The target is shikimate kinase from Lachnospiraceae: MQIYLIGFMGTGKTSTGEALSKLTGRELFDTDDLIVSQERKSITEIFKESGEEGFREIETGVFKKLSEKQGNSIISCGGGAPLREKNVSYMKKNGTVVRLTATAETVYDRVKGDTLRPLLQAKDPLERIKTLMNQREEAYSAAADITVETDDKTPEEVAAIICESLTK

The starting binder is a nanobody, numbered sequentially along its chain: EVQLVESGGGLVQAGGSLRLFCAASGFTVRGVEVAWLRQAPGKRREWVALIYDDDTTSYADSVKDRFTISRDNAKNTVSLQMNSLKPEDTAIYFCARIFDQRYALWGQGTQVTVSS

Structure prediction before any mutation:
């Protein structure tokens, strides 16, 4: 039974995935890393050669392959992955989808150090974050089997909550 | 293959105007986020202007009220009108497509030089 971590940027997917891996002994994979490894090209190179649709088809192919494995890995999913229903269908075929949430303020605080991030280039970055989070709310909510709030929690606390929820 | 190609750079006197173009090929500019950035020699690349998928816009404080970003869906371009140019606007100007909250595609850049 796979664990698929989804959520907006800055909700702690990477750090939670690492903590969950240590807690459970499960191996952690990142879908963007799997894409890069499979294609032997950077995300930028893939986009240049095949565009948005080509990237999305490759990404869906990765989820299809993951769905065909019997395993107990942790999969950190790219933020756009749950927006395609087909990707979510593959996740649910052999796994539990865990959504991480945070307030827009927490997301802003976590990402504000990356000065080239496009989100931070907006005139009002906090309002832009709220707008993007609202746009994705329906897709993330529909995809999630479990939702865990990360505000004011350590990655270890979040991982423990995930484990407790999975044993129910 | 998808590309962005900048054009319209050149030498202009302070106080003058210049219009840059970013031409897309292999995809349409309709409904995508595009940014202009610039890099002066020895300085870090900095954001200049952004046009969102809904045609709302955002500008760096240093260029607000002097620069205008706009989209032409018929020509498949995004442009940057630069007015009241100052020597500190001298830089290589890049356009970039934003995808999944990252700069996924870059042009090669066009030089703008503003003389006093």
């Amino acid at each position: 039974m796979q664990i698929y971590l989804i959520g907006f940027m800055g909700t702690g997917k990477t750090s939670t995935g690492e903590a969950l891996s240590k807690l459970t002994g499960r191996e952690l994979f990142d879908t963007d890393d799997l894409i890069v490894s499979q294609e032997r090209k950077s995300i930028t190179e893939i986009f240049k050669e095949s565009g948005e649709e080509g990237f999305r088809e490759i990404e869906t192919g990765v989820f299809k392959k993951l769905s065909e494995k019997q395993g107990n890995s942790i999969i950190s999913c790219g933020g756009g992955a749950p927006l395609r229903e087909k990707n979510v269908s593959y996740m649910k075929k052999n796994g539990t989808v865990v959504r991480l949430t945070a307030t827009a303020e927490t997301v802003y605080d976590r990402v504000k150090g990356d000065t080239l991030r496009p989100l931070l280039q907006a005139k009002d970055p906090l309002e832009r974050i709220k707008t993007l989070m609202n746009q994705r709310e329906e897709a993330y909510s529909a995809a999630a089997d479990i939702t865990v709030e990360t505000d004011d929690k350590t990655p270890e606390e979040v991982a423990a909550i995930i484990c407790e929820s999975l044993t129910k | 293959e998808v590309q962005l190609v900048e054009s319209g750079g050149g030498l202009v006197q302070a106080g003058g105007s210049l219009r840059l173009f970013c031409a897309a090929s292999g995809f349409t500019v309709r409904g995508v986020e595009v940014a202009w950035l610039r890099q002066a020699p020895g300085k870090r690349r900095e954001w200049v202007a952004l046009i969102y998928d809904d045609d709302t816009t955002s500008y760096a404080d240093s260029v607000k009220d002097r620069f205008t970003i706009s989209r032409d869906n018929a020509k498949n371009t995004v442009s940057l009108q630069m007015n009241s140019l100052k020597p500190e606007d001298t830089a290589i100007y890049f356009c970039a497509r934003i995808f999944d909250q990252r700069y996924a595609l870059w042009g090669q850049g066009t030089q703008v030089t503003v003389s006093s």

Every structure and binding effect described here is computed, and none is measured.

What does S58->K do in the binder's CDR2, where serine rests against target A122 and hydrogen-bonds to the backbone of K123? The mutation is predicted to be very harmful, and the starting design remains the current lead. No reliable binding pose emerges, so the cause is unclear.

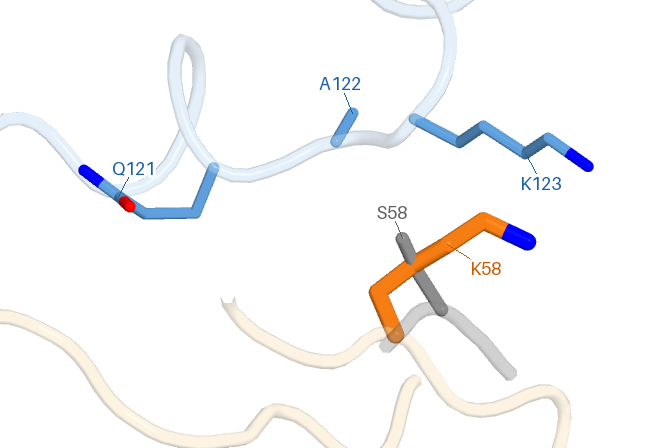
S58->K is shown near target Q121, A122 and K123, with the old side chain gray, the new one orange and target residues blue. Throughout, dashed lines are the polar contacts of just the one model drawn; the description keeps to bonds found in a majority of the models.

How does D53->E fare, given that this CDR2 aspartate has no lasting contact with the target? It is predicted to be harmless but no real help, and is set aside. The longer glutamate reaches target R128 to form a salt bridge, and binder D61 pairs with target K123, yet these contacts bring no clear gain.

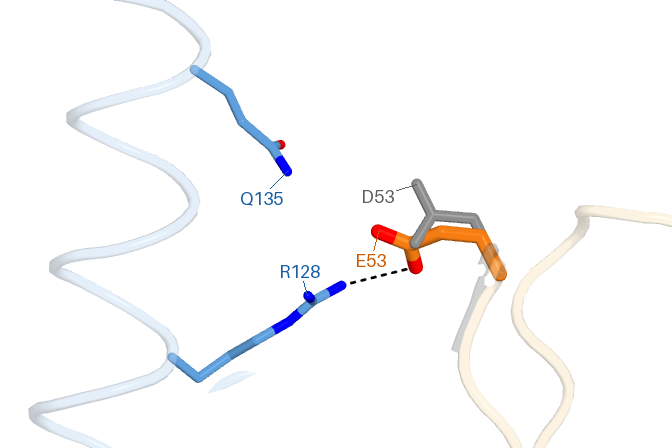
D53->E is shown with target R128 and Q135.

What if S58->N puts an amide in place of the serine that meets target A122 and K123? The modelled interface deteriorates. Asparagine touches both residues but hydrogen-bonds to the backbone of target Q121 instead, while binder Y103 bonds to the backbone of target L116. The rearranged bonds may not make up for the original one.

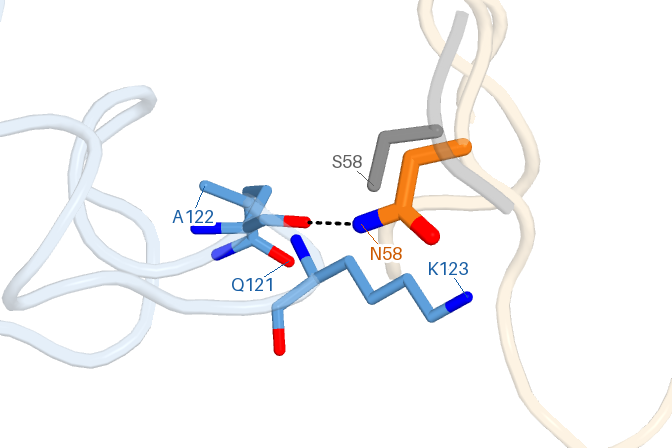
S58->N is shown with target Q121, A122 and K123.

In CDR3, R97 lies against target F47 and forms a salt bridge with E52. What follows from R97->G? This variant scores below the current lead. Glycine keeps neither contact, and binder V2 and L105 also lose touch with F47, suggesting that the arginine helps organize this whole patch.

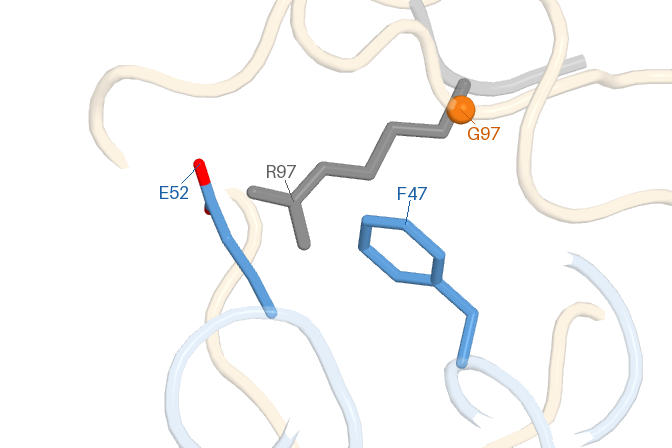
R97->G is shown with target F47 and E52.

Does L50->T matter, when this CDR2 leucine makes no consistent target contact? The modelled interface improves, and the variant becomes the current lead. Threonine only grazes target Q121, but binder W47 now meets target A122, and binder Y103 packs against and hydrogen-bonds to Q121. The smaller side chain may let its neighbors settle closer.

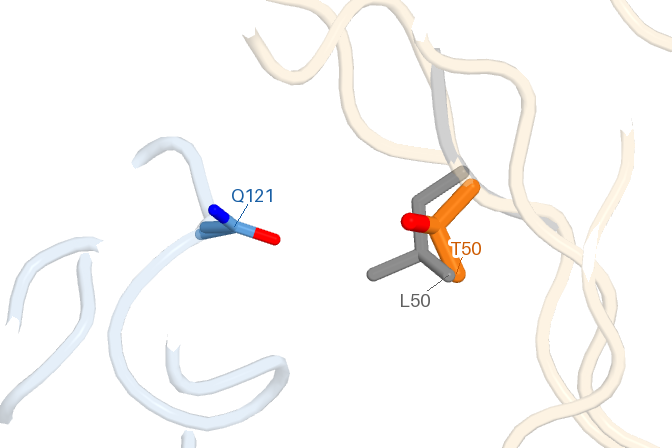
L50->T is shown with target Q121.

What happens when R97->K, F99->N and D100->L come together in CDR3? R97 contacts target F47 and E52, F99 nestles among target F47, E52, F55 and R56, and D100 forms a salt bridge with R56. The combination is predicted to impair binding severely, and yields no dependable pose. Losing an aromatic ring and a charge pair is a plausible cause, though no single mutation can be blamed.

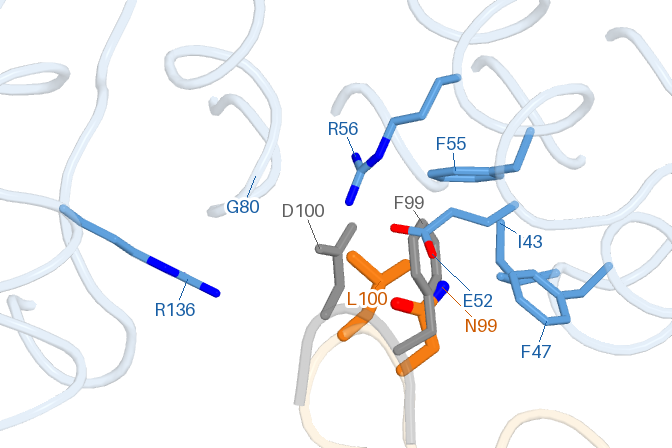
F99->N and D100->L are shown with target residues including F47, E52, F55 and R56.

With T50 in place, how does S58->K fare, again replacing a serine bonded to the backbone of target K123? It scores far below the current lead. Lysine touches target A122 but finds no charged partner. Binder W47 loses A122, and binder Y103 leaves target Q121 for L116, so the long side chain seems here to undo the contacts that came with T50.

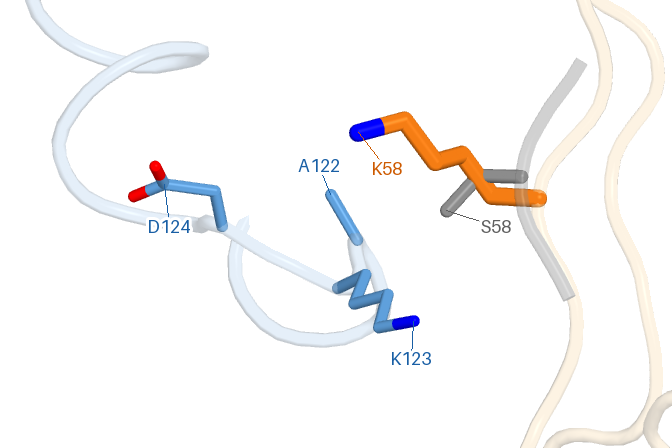
S58->K is shown with target A122, K123 and D124.

Y52 in CDR2 leans against target R128. What comes of giving it a negative charge through Y52->D? The variant is expected to be a weaker binder. Aspartate does form a salt bridge with R128, but binder S58 and Y103 lose their hold on target K123 and Q121, respectively. The ring may support a fit that charge alone cannot.

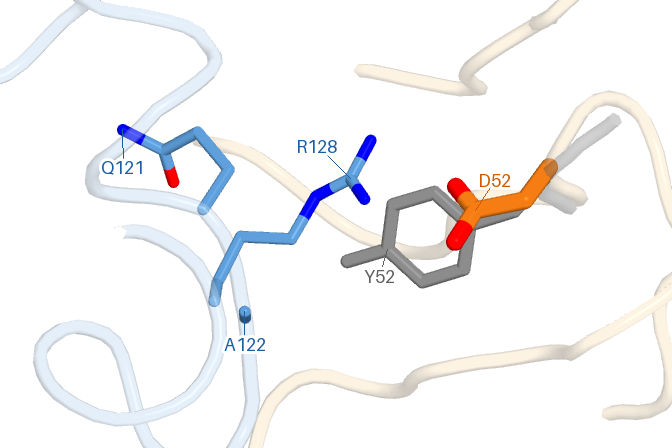
Y52->D is shown with target Q121, A122 and R128.

What about V34->I, at a CDR1 position with no regular target contact? Predicted binding is essentially unchanged, and valine stays. Isoleucine does not engage the target either, which probably explains the indifference.

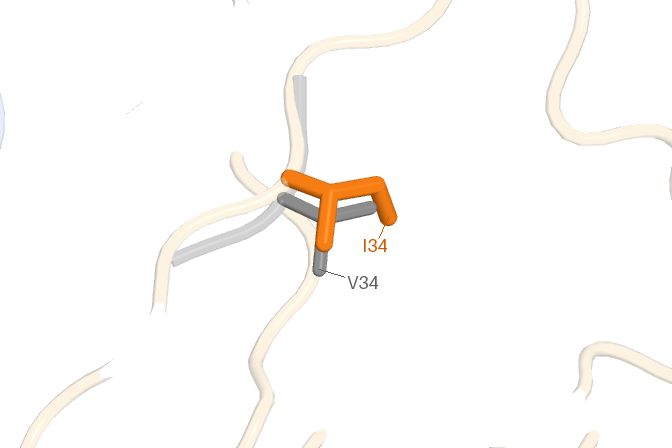
V34->I is shown, with no target residue near enough to draw.

How do D53->E, S58->K and Y103->W behave together? In the current lead, D53 has no stable partner, S58 bonds to the backbone of target K123, and Y103 in CDR3 touches target P118 and Q121, hydrogen-bonding to the latter. The combination is predicted to be helpful and becomes the current lead.

E53 forms a salt bridge with target R128 and a hydrogen bond with Q135, while K58 pairs with target D124 and E127. W103 covers P118 and Q121 and bonds to the backbone of target L116, and binder W47 gains target K123. The accompanying mutations may let lysine reach acidic partners it missed before, but the credit cannot be assigned to any one change.

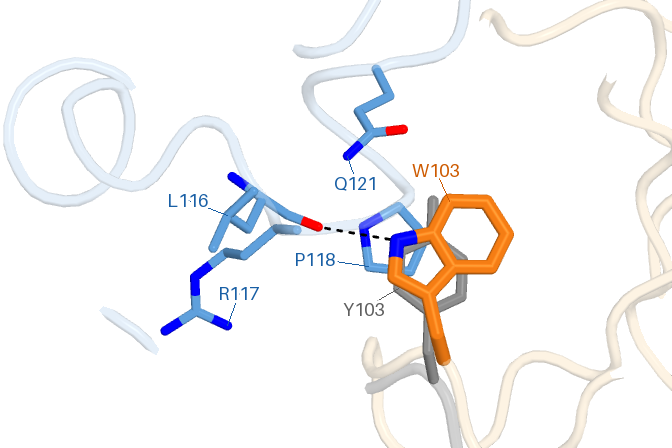
Y103->W is shown with target L116, R117, P118 and Q121.

Q101 in CDR3 sits against target M9 and L132. What is the effect of Q101->H? The modelled interface deteriorates sharply, leaving no trustworthy pose. A rigid ring might not fit where flexible glutamine does, but there are no contacts to confirm this.

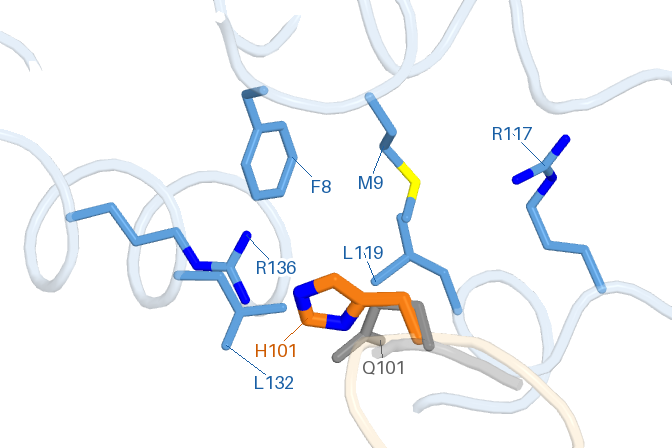
Q101->H is shown with target residues including M9, L119 and L132.

What does E53->N do to a design whose glutamate engages target R128 and Q135? It is predicted to impair binding greatly. The shorter, neutral asparagine holds neither partner, and binder K58 loses its salt bridge to target D124. Charge, reach or both appear to matter at position 53 in this setting.

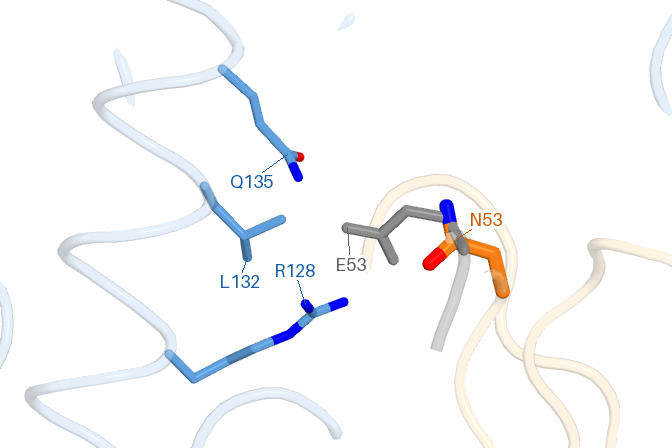
E53->N is shown with target R128, L132 and Q135.

And if E53->W offers target R128 and Q135 a large aromatic ring in place of that glutamate? This variant is expected to be a much weaker binder. It cannot be placed on the target with confidence, perhaps because it gives up the charge, as asparagine does, while also adding bulk.

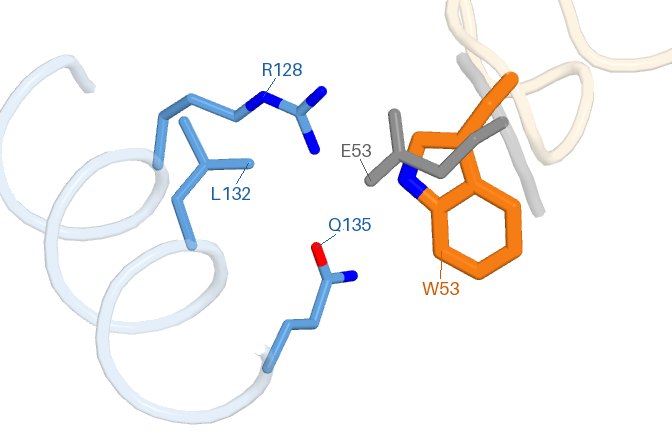
E53->W is shown with target R128, L132 and Q135.

A104 in CDR3 touches target F47. How does A104->I turn out? The mutation is predicted to improve binding and joins the current lead. Isoleucine spans target I43, T44 and F47, probably covering nonpolar surface that alanine leaves open. Binder Q101 trades target L132 for P118 and L119, bonding to the L119 backbone, while binder L105 lets go of target F47 and K48.

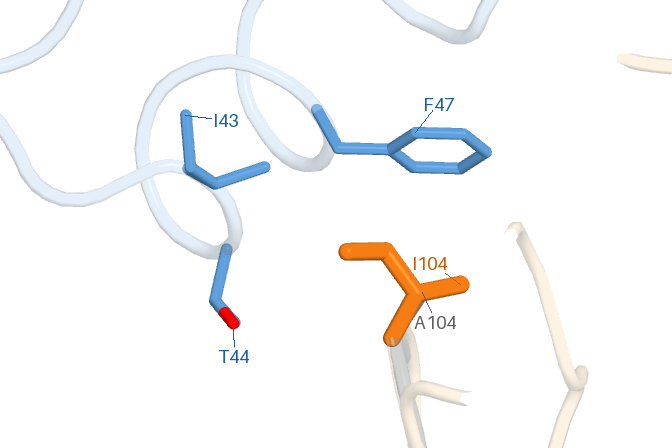
A104->I is shown with target I43, T44 and F47.

What happens when F99->Y adds a hydroxyl to the ring lying among target F47, E52, F55 and R56? The variant scores about level with the current lead, so phenylalanine stays. Tyrosine keeps these contacts except R56, and binder Q101 regains target L132. The shared aromatic ring seems to be what counts.

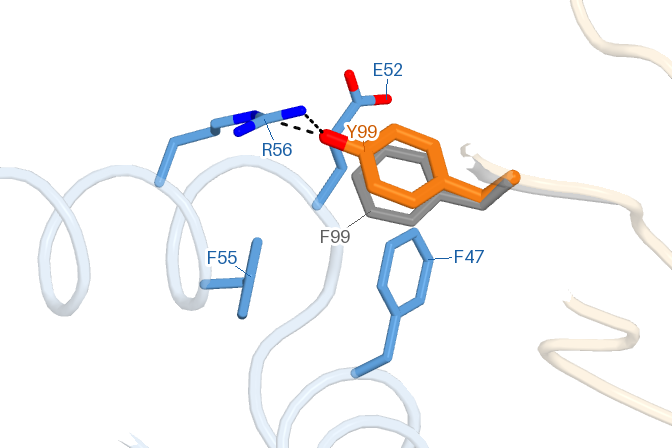
F99->Y is shown with target F47, E52, F55 and R56.

I98 in CDR3 rests on target P118. What does I98->S bring? It is predicted to be very harmful. Serine still touches P118, but binder K64 now lies near the similarly positive target K123. Repulsion and the loss of hydrophobic bulk may both contribute, though the contacts do not fully explain so large a drop.

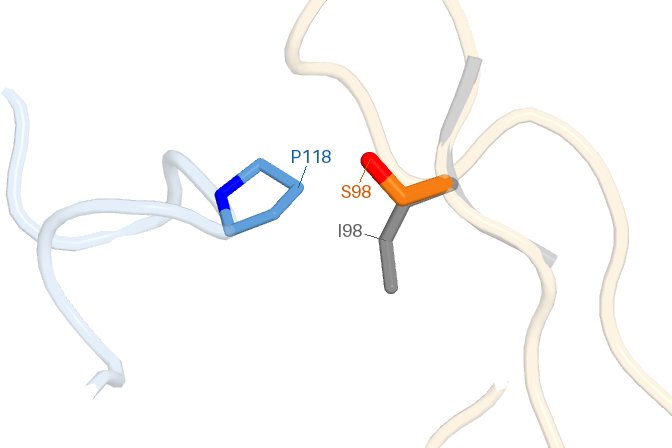
I98->S is shown with target P118.

How does W103->M compare, replacing a ring that covers target P118 and Q121 and bonds to the L116 backbone? The modelled interface deteriorates badly. Methionine only brushes P118 and cannot donate that hydrogen bond. Binder W47, E53 and K58 lose target K123, Q135 and D124, respectively, and binder K64 nears K123, although binder L105 regains target K48. A broad ring here probably steadies the wider interface.

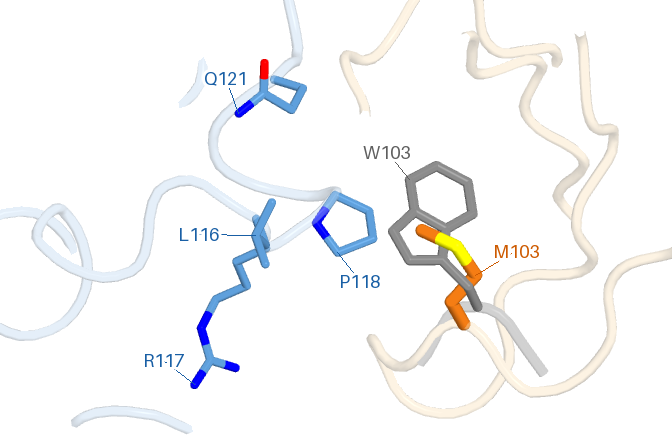
W103->M is shown with target L116, R117, P118 and Q121.

The best design overall carries L50->T, D53->E, S58->K, Y103->W and A104->I. It scores far above the start, and its interface is predicted with confidence.

Its sequence is: EVQLVESGGGLVQAGGSLRLFCAASGFTVRGVEVAWLRQAPGKRREWVATIYEDDTTKYADSVKDRFTISRDNAKNTVSLQMNSLKPEDTAIYFCARIFDQRWILWGQGTQVTVSS

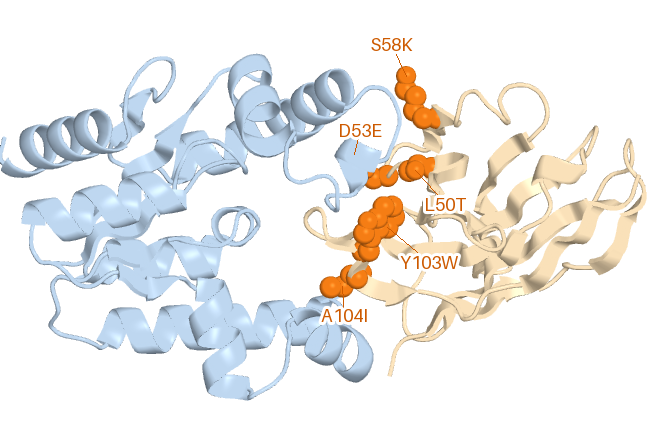
The whole final complex is shown with the target pale blue, the binder pale orange and side chains that differ from the start as orange spheres.

Against this target, the predictions favor a CDR3 that combines nonpolar packing with matched charges. Around target F47, they favor phenylalanine or tyrosine at binder position 99, isoleucine over alanine at 104, and R97 paired with target E52. In the final model, binder D100 also pairs with target R56 and R136, and binder R102 with target D32, though neither is tested alone. Along the target loop around P118, the preferred binder residues are hydrophobic I98, flexible Q101 and an aromatic ring at 103, helped by the small T50.

In CDR2, the predictions favor Y52 and acidic E53 against target R128. Binder K58, facing target D124 and E127, is favored only in the combination with E53 and W103. They argue against changing S58 to lysine or asparagine on its own, neutralizing E53, putting histidine at 101, cutting back R97 or I98, and removing the rings at 52, 103 and probably 99. A new salt bridge does not by itself ensure better predicted binding, so each is best judged alongside the contacts gained and lost around it.